The target is the cell division protein ZapA from an Oceanospirillaceae bacterium.

Target sequence: MRQAKMSNNVAVKITILGQSYTLTSPAGKEEQLREAAQLLDNRLRTIKDSGRVVGLERMAVMAALNFSAEALQTRKDMATMELALGQLDAKVSHQLDLYQGTSDYD

Starting binder sequence: SPEEEIEEIKKELKKLKKQRRKILKFKKEGEAELELIAEAAAESSPSSSSSSAAVALALVVAAMLRFYERFFRMASEFERLAEKILERIRRRR

All structures and binding effects described here are computed by a model, not measured in the laboratory.

The first step makes two substitutions in the binder's second helix: threonine in place of Val61 and methionine in place of Ala75. Val61 rests against the target's Phe67, while Ala75 sits between the target's Met81 and Leu85. Together the substitutions are predicted to impair binding severely, so the starting design remains the best design so far. Thr61 and Met75 keep those same contacts, but the binder's Phe71 and Glu79 both lose Met81. One possible reason is that the bulkier methionine crowds its neighbors; the polar hydroxyl of threonine may also suit greasy Phe67 less well.

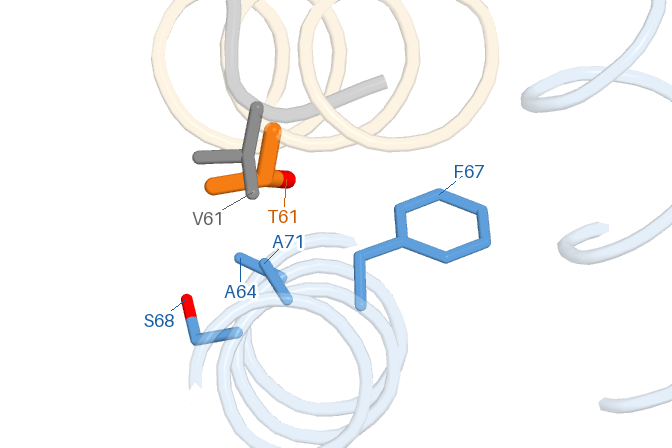
Close-up of threonine in place of Val61, with the target's Ala64, Phe67, Ser68 and Ala71; the old side chain is gray, the new one orange and the target's residues blue. Here and below, any dashes link polar atoms that lie close in one sampled model; a bond that most other predictions lack is treated as absent in the text.

The next step puts proline in place of Leu13, in the binder's first helix, and methionine in place of Phe71, in the second. Leu13 lies against the target's Val92, and Phe71 against its Met78 and Met81. The pair is predicted to destabilize the complex strongly, and neither substitution is kept. Pro13 touches the target's Leu96 instead of Val92, Met71 keeps only Met78, and the binder's Ile6 loses both of its target contacts, Tyr99 and Gln100. Proline often disturbs a helix, which may explain the losses near that end, but the two substitutions cannot be separated.

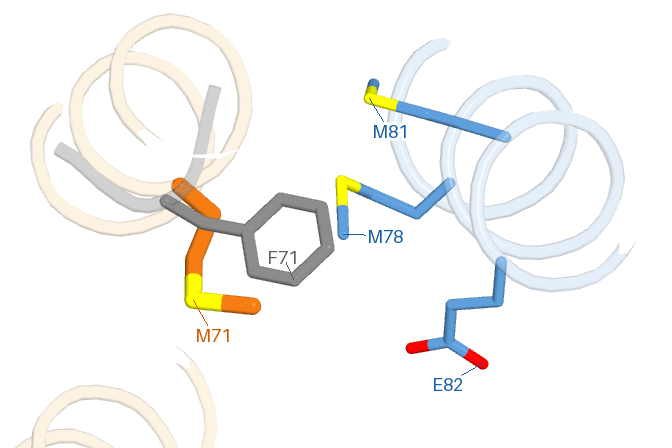
Close-up of methionine in place of Phe71, with the target's Met78, Met81 and Glu82.

Now phenylalanine takes the place of Leu59 and histidine the place of Tyr68, both in the binder's second helix. Leu59 reaches into a greasy pocket formed by the target's Leu23, Leu33, Ala36, Ala37 and Leu40. Tyr68 lies along the target's Ala71, Thr74, Arg75 and Met78. This combination is predicted to improve binding, and both substitutions are carried forward. Phe59 gives up Leu40 but gains Ile14, while His68 keeps all of the tyrosine's contacts and adds a hydrogen bond to Thr74. A larger, wholly nonpolar ring probably suits the pocket, though the share owed to each substitution is unknown.

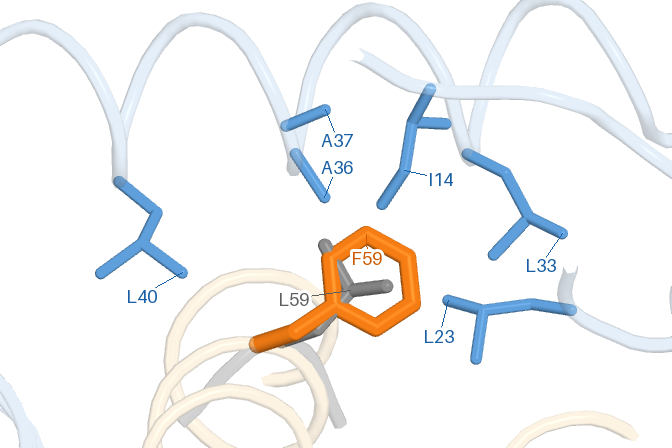
Close-up of phenylalanine in place of Leu59, with the target's Ile14, Leu23, Leu33, Ala36, Ala37 and Leu40.

With Phe59 and His68 in place, the following step tries leucine in place of Ile9 and tryptophan in place of Phe59. Ile9, in the first helix, touches the target's Leu96; Phe59 fills the pocket just described. The outcome is predicted to be strongly deleterious, and the best design so far is unchanged. Leu9 holds Leu96 and adds Tyr99, so its own contacts show no loss. Trp59, however, keeps only Leu33 and Ala36 from the old set and turns up against Pro26. The likely inference is that tryptophan is too large for this pocket.

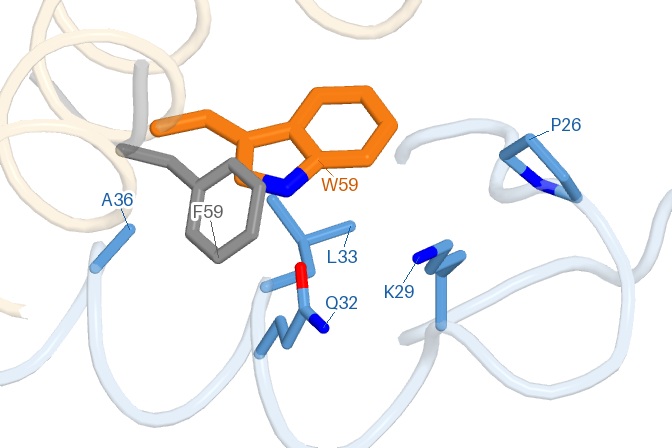
Close-up of tryptophan in place of Phe59, with the old binder laid onto the new pose and the target's Pro26, Lys29, Gln32, Leu33 and Ala36.

Two first-helix positions change next: tyrosine in place of Arg20 and phenylalanine in place of Ala40. Arg20 forms a salt bridge with the target's Asp89 and also touches Gly86. Ala40 has only a faint contact with the target's Thr24. Binding is predicted to suffer badly, and both substitutions are dropped. Tyr20 still lies against Leu85, Gly86 and Asp89, but it has no positive charge to pair with the aspartate, a plausible part of the loss. Phe40 finds little more than a glancing contact with Asn9, so its bulk earns almost nothing.

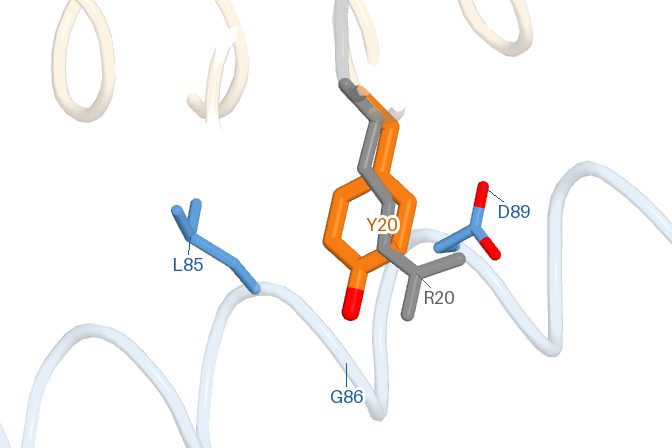
Close-up of tyrosine in place of Arg20, with the target's Leu85, Gly86 and Asp89.

In the second helix, serine now replaces Arg66 and phenylalanine replaces Glu79. Arg66 pairs with the target's Glu35 and lies over Ala36 and Leu39; Glu79 rests against Met81 and Leu88. The step is predicted to be neutral, so the substitutions are not carried forward. Ser66 retains only Ala36, whereas Phe79 touches Met81, Ala84, Leu85 and Leu88. The added greasy contact may offset the lost charge pair, but an equally good reading is that neither position matters much.

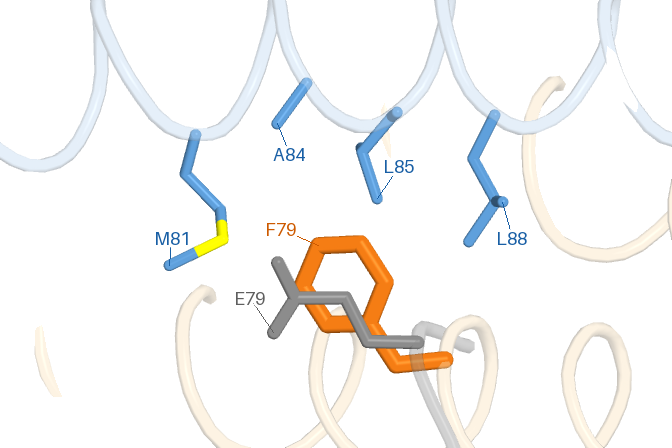
Close-up of phenylalanine in place of Glu79, with the target's Met81, Ala84, Leu85 and Leu88.

Tyrosine is then tried in place of both Phe59 and Phe72. Phe59 is in its pocket, and Phe72, farther along the same helix, lies against the target's Asp77, Met78 and Met81. The model predicts a severe loss of binding, leaving both phenylalanines in the best design so far. Tyr59 loses Ile14 and Ala36, and Tyr72 loses Met81. Each tyrosine adds a polar hydroxyl to a ring in mostly nonpolar surroundings, which may be costly, but this step does not show which one hurts more.

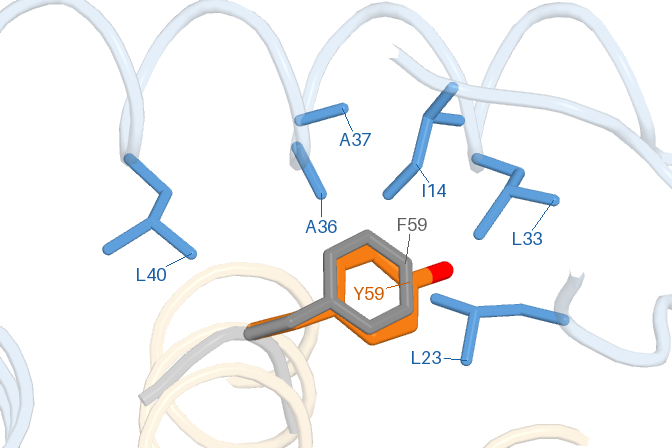
Close-up of tyrosine in place of Phe59, with the target's Ile14, Leu23, Leu33, Ala36, Ala37 and Leu40.

The next pair is alanine in place of Ile6, near the start of the first helix, and glutamate in place of Ala62, in the second. Ile6 touches the target's Tyr99 and Gln100; Ala62 nestles against Leu39 and Phe67. Together they are predicted to destabilize the complex strongly, and the earlier residues stay. Ala6 has no steady target contact. Glu62 forms a hydrogen bond with Gln32 but comes close to the target's Glu35, which carries the same charge, and the whole binder shifts. Placing a negative charge there is a likely contributor.

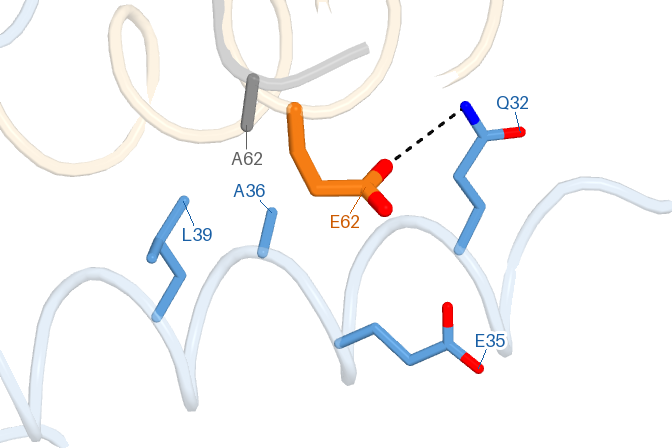
Close-up of glutamate in place of Ala62, with the old binder laid onto the new pose and the target's Gln32, Glu35, Ala36 and Leu39.

Back in the first helix, histidine replaces Arg20 and methionine replaces Lys27. Both old residues form salt bridges with the target, Arg20 with Asp89 and Lys27 with Glu82. Losing them together is predicted to impair binding greatly, so neither substitution is kept. His20 touches only Leu85, and Met27 only Met78. The simplest inference is that this acidic stretch of the target favors positively charged partners, although the step cannot rank the two positions.

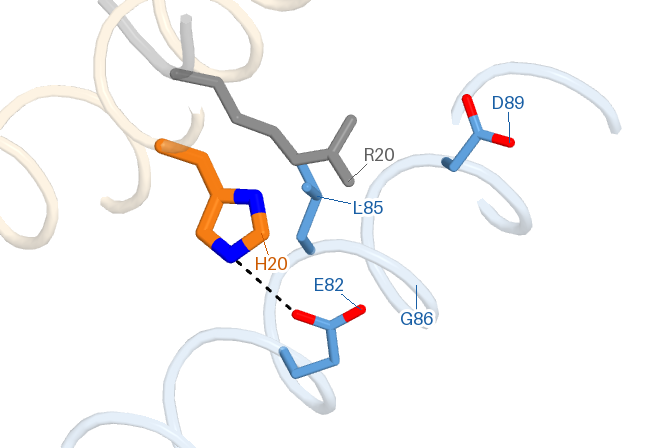
Close-up of histidine in place of Arg20, with the target's Glu82, Leu85, Gly86 and Asp89.

Two prolines come next, one in place of Lys17 in the first helix and one in place of Ser48 in the loop between the helices. Lys17 makes a salt bridge with the target's Asp89 and a hydrogen bond to Ser93; Ser48 has no steady target contact. The predicted effect is neutral, and the best design so far keeps its lysine and serine. Pro17 loses both polar links and touches Val92, while Pro48 still meets nothing. The contacts do not explain why so little changes, but the links made by Lys17 look less essential than they first appear.

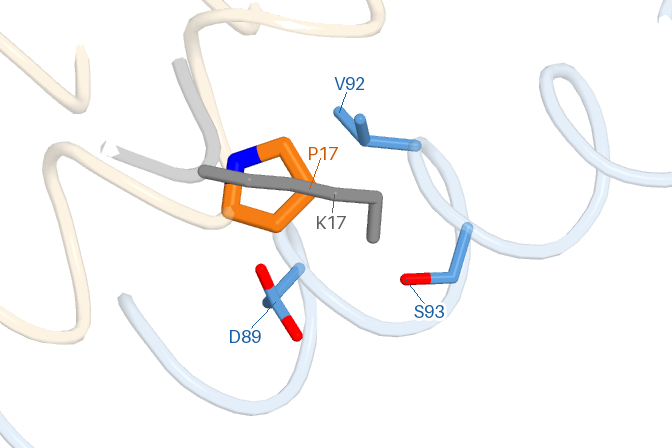
Close-up of proline in place of Lys17, with the target's Asp89, Val92 and Ser93.

Tyrosine returns in place of Phe59, this time with valine in place of Arg70, also in the second helix. Arg70 lies over the target's Gln32 and pairs with its Glu35. Again a large loss of binding is predicted, and Phe59 and Arg70 remain. Tyr59 loses Ile14 and Ala37, and Val70 has no steady target contact. Tyrosine at position 59 has now fared badly beside two different partners, which makes its extra hydroxyl a reasonable suspect, though not a proven one.

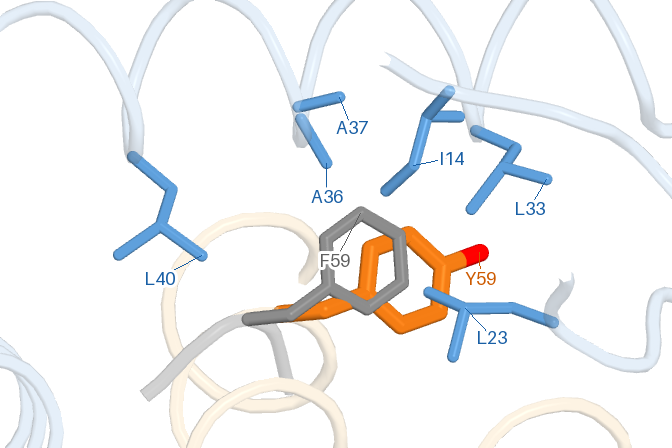
Close-up of tyrosine in place of Phe59, with the target's Ile14, Leu23, Leu33, Ala36, Ala37 and Leu40.

Next, isoleucine replaces Ala58 and phenylalanine replaces Arg92. Ala58 fits against the target's Leu40 and Ala64, and Arg92, near the end of the second helix, lies on Tyr99. The complex is predicted to be strongly destabilized, so both substitutions are set aside. Ile58 keeps its contacts and adds Ala60, but the binder's Ser51 and Val55 lose Leu56. Phe92 still touches Tyr99, now with a hydrogen bond from its backbone. Extra bulk at position 58 may push nearby residues away from the target.

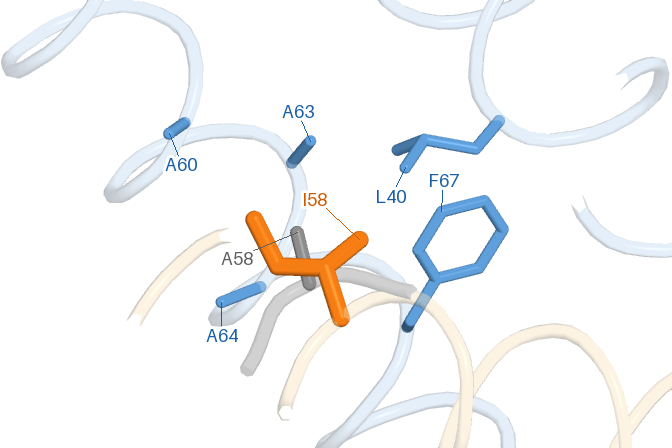
Close-up of isoleucine in place of Ala58, with the target's Leu40, Ala60, Ala63, Ala64 and Phe67.

Glycine in place of Leu24 is paired with alanine in place of Ser48. Leu24, in the first helix, touches the target's Glu82; Ser48 touches nothing steadily. This step is predicted to be strongly deleterious, and the best design so far is again untouched. Gly24 makes no steady contact, and the binder's Leu13 and Arg20 lose contacts too. Since position 48 is away from the target before and after, suspicion falls on the glycine, which removes a greasy side chain and tends to loosen a helix.

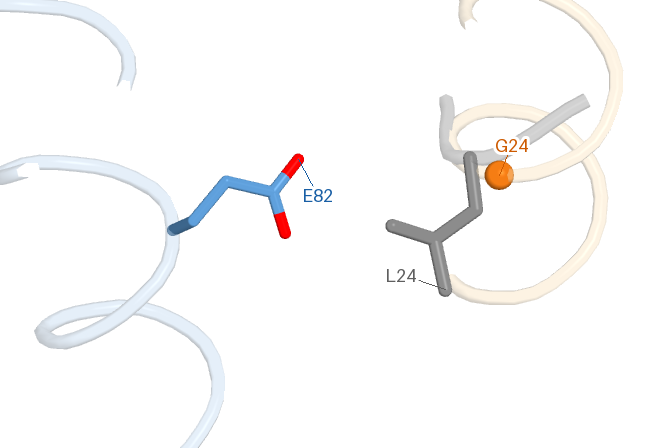
Close-up of glycine in place of Leu24, with the target's Glu82.

Alanine now stands in place of Ser45, at the end of the first helix, and histidine in place of Val61. Ser45 has no steady target contact, while Val61 touches the target's Phe67 and Ser68. Binding is predicted to be impaired, though less drastically than in many earlier steps, and neither substitution is retained. His61 gains Leu39 and a hydrogen bond to Glu70, yet Ser51 and Val55 of the binder lose Leu56. A new hydrogen bond evidently does not guarantee a better prediction.

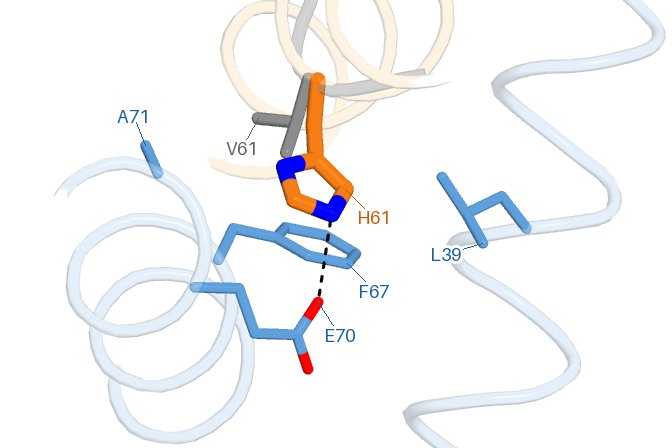
Close-up of histidine in place of Val61, with the old binder laid onto the new pose and the target's Leu39, Phe67, Glu70 and Ala71.

The second helix is then tested with phenylalanine in place of His68 and serine in place of Phe72. His68 touches Ala71, Thr74, Arg75 and Met78 of the target, with a hydrogen bond to Thr74; Phe72 covers Asp77, Met78 and Met81. The model predicts a large loss, and both old residues stay. Phe68 moves toward Asp77 and Met81 but has no side-chain polar group to bond with Thr74. Ser72 keeps only Met81, consistent with a small polar residue being a poor substitute for a broad ring.

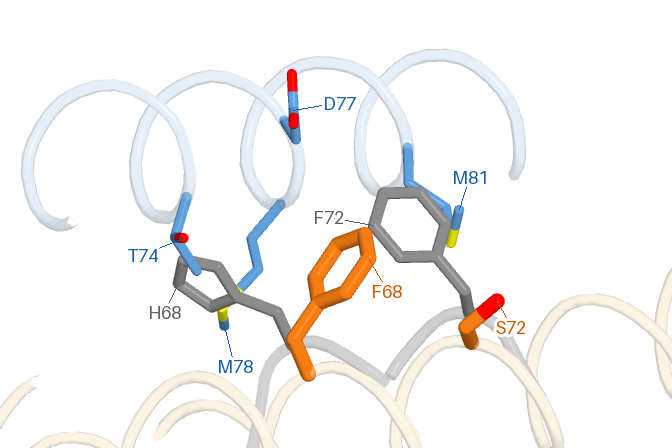
Close-up of phenylalanine in place of His68 and serine in place of Phe72, with the old binder laid onto the new pose and the target's Thr74, Asp77, Met78 and Met81.

Arginine in place of Lys17 comes with valine in place of Ala62. Lys17 links to the target's Asp89 and Ser93, and Ala62 lies against Leu39 and Phe67. The combination is predicted to impair binding, so it is not adopted. Arg17 keeps the hydrogen bond to Ser93 but not the salt bridge. Val62 actually gains Ala36 and Leu40, while the binder's Arg70 loses its salt bridge with Glu35. Valine may be slightly too bulky here, but the contacts leave the cause uncertain.

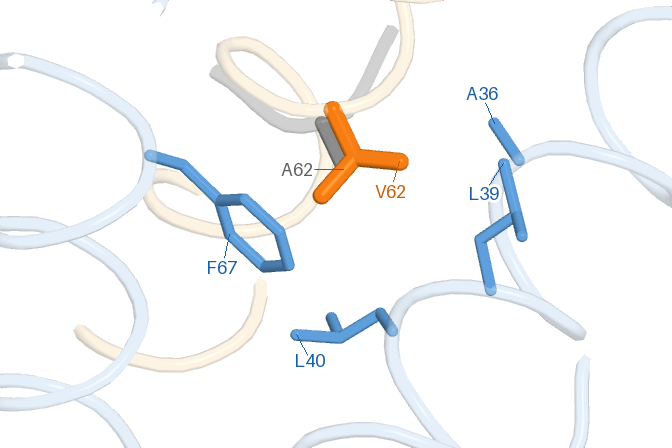
Close-up of valine in place of Ala62, with the target's Ala36, Leu39, Leu40 and Phe67.

Finally, tyrosine is placed at two second-helix positions, in place of Ala56 and of Val61. Ala56 has no steady target contact, and Val61 touches Phe67 and Ser68. The pair is predicted to be beneficial, and both tyrosines join the best design so far. Tyr56 reaches the target's Tyr21 and Leu23, and its side chain hydrogen-bonds to the backbone of Thr22. Tyr61 keeps the contacts of valine, with an aromatic ring now facing Phe67. The new contacts at position 56 offer the clearest explanation, but the two effects are not separated.

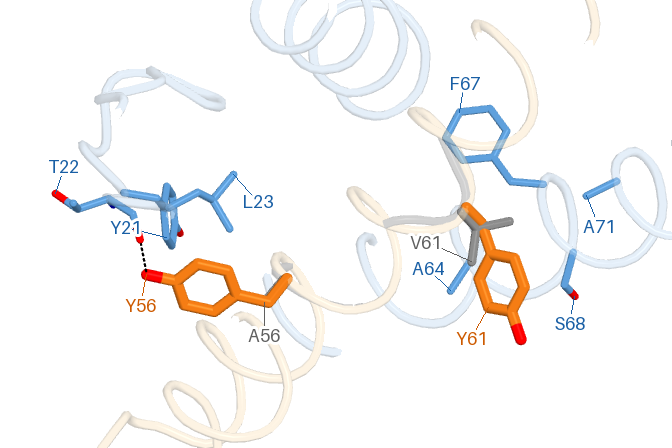
Close-up of tyrosine in place of Val61 and of Ala56, with the target's Tyr21, Thr22, Leu23, Ala64, Phe67, Ser68 and Ala71.

This last design is the best overall. It carries Tyr56, Phe59, Tyr61 and His68, and is predicted to bind far better than the starting design.

Final binder sequence: SPEEEIEEIKKELKKLKKQRRKILKFKKEGEAELELIAEAAAESSPSSSSSSAAVYLAFVYAAMLRFHERFFRMASEFERLAEKILERIRRRR

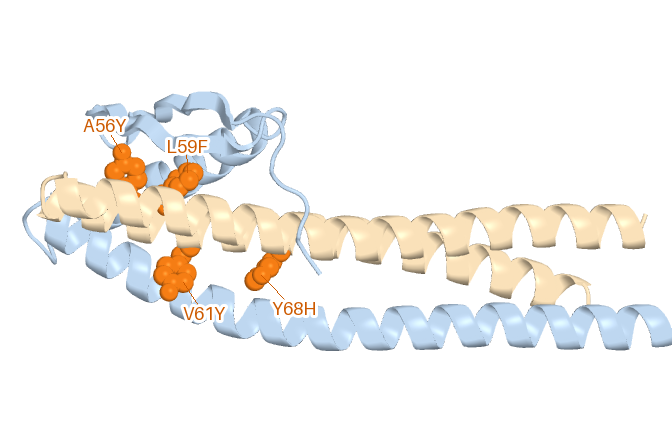
The whole final complex, with the target in pale blue, the binder in pale orange and the side chains that differ from the start as orange spheres.

Taken together, the predictions favor a binder whose second helix presents a greasy, partly aromatic face to this target. Position 59 carries much of that face: phenylalanine suits the pocket around the target's Leu23, Leu33 and Ala36, while tryptophan and tyrosine appear only in losing combinations. Position 72 also seems to want phenylalanine rather than tyrosine or serine. At position 56, tyrosine can reach the target's strand residues, and at 61 it is favored alongside Tyr56, whereas threonine and histidine appear in weaker designs. Histidine at 68 combines broad contact with a polar link to Thr74.

Small residues look safest at positions 58 and 62, where the target lies close; a negative charge at 62, near the target's Glu35, is best avoided. Along the first helix, positive charge at positions 20 and 27 suits the target's Asp89 and Glu82, and leucine at 24 seems worth keeping. Positions 17, 66 and 79 look more forgiving, since some substitutions there are predicted to be neutral. Most of these lessons come from paired substitutions, so they are best treated as leads to test one at a time.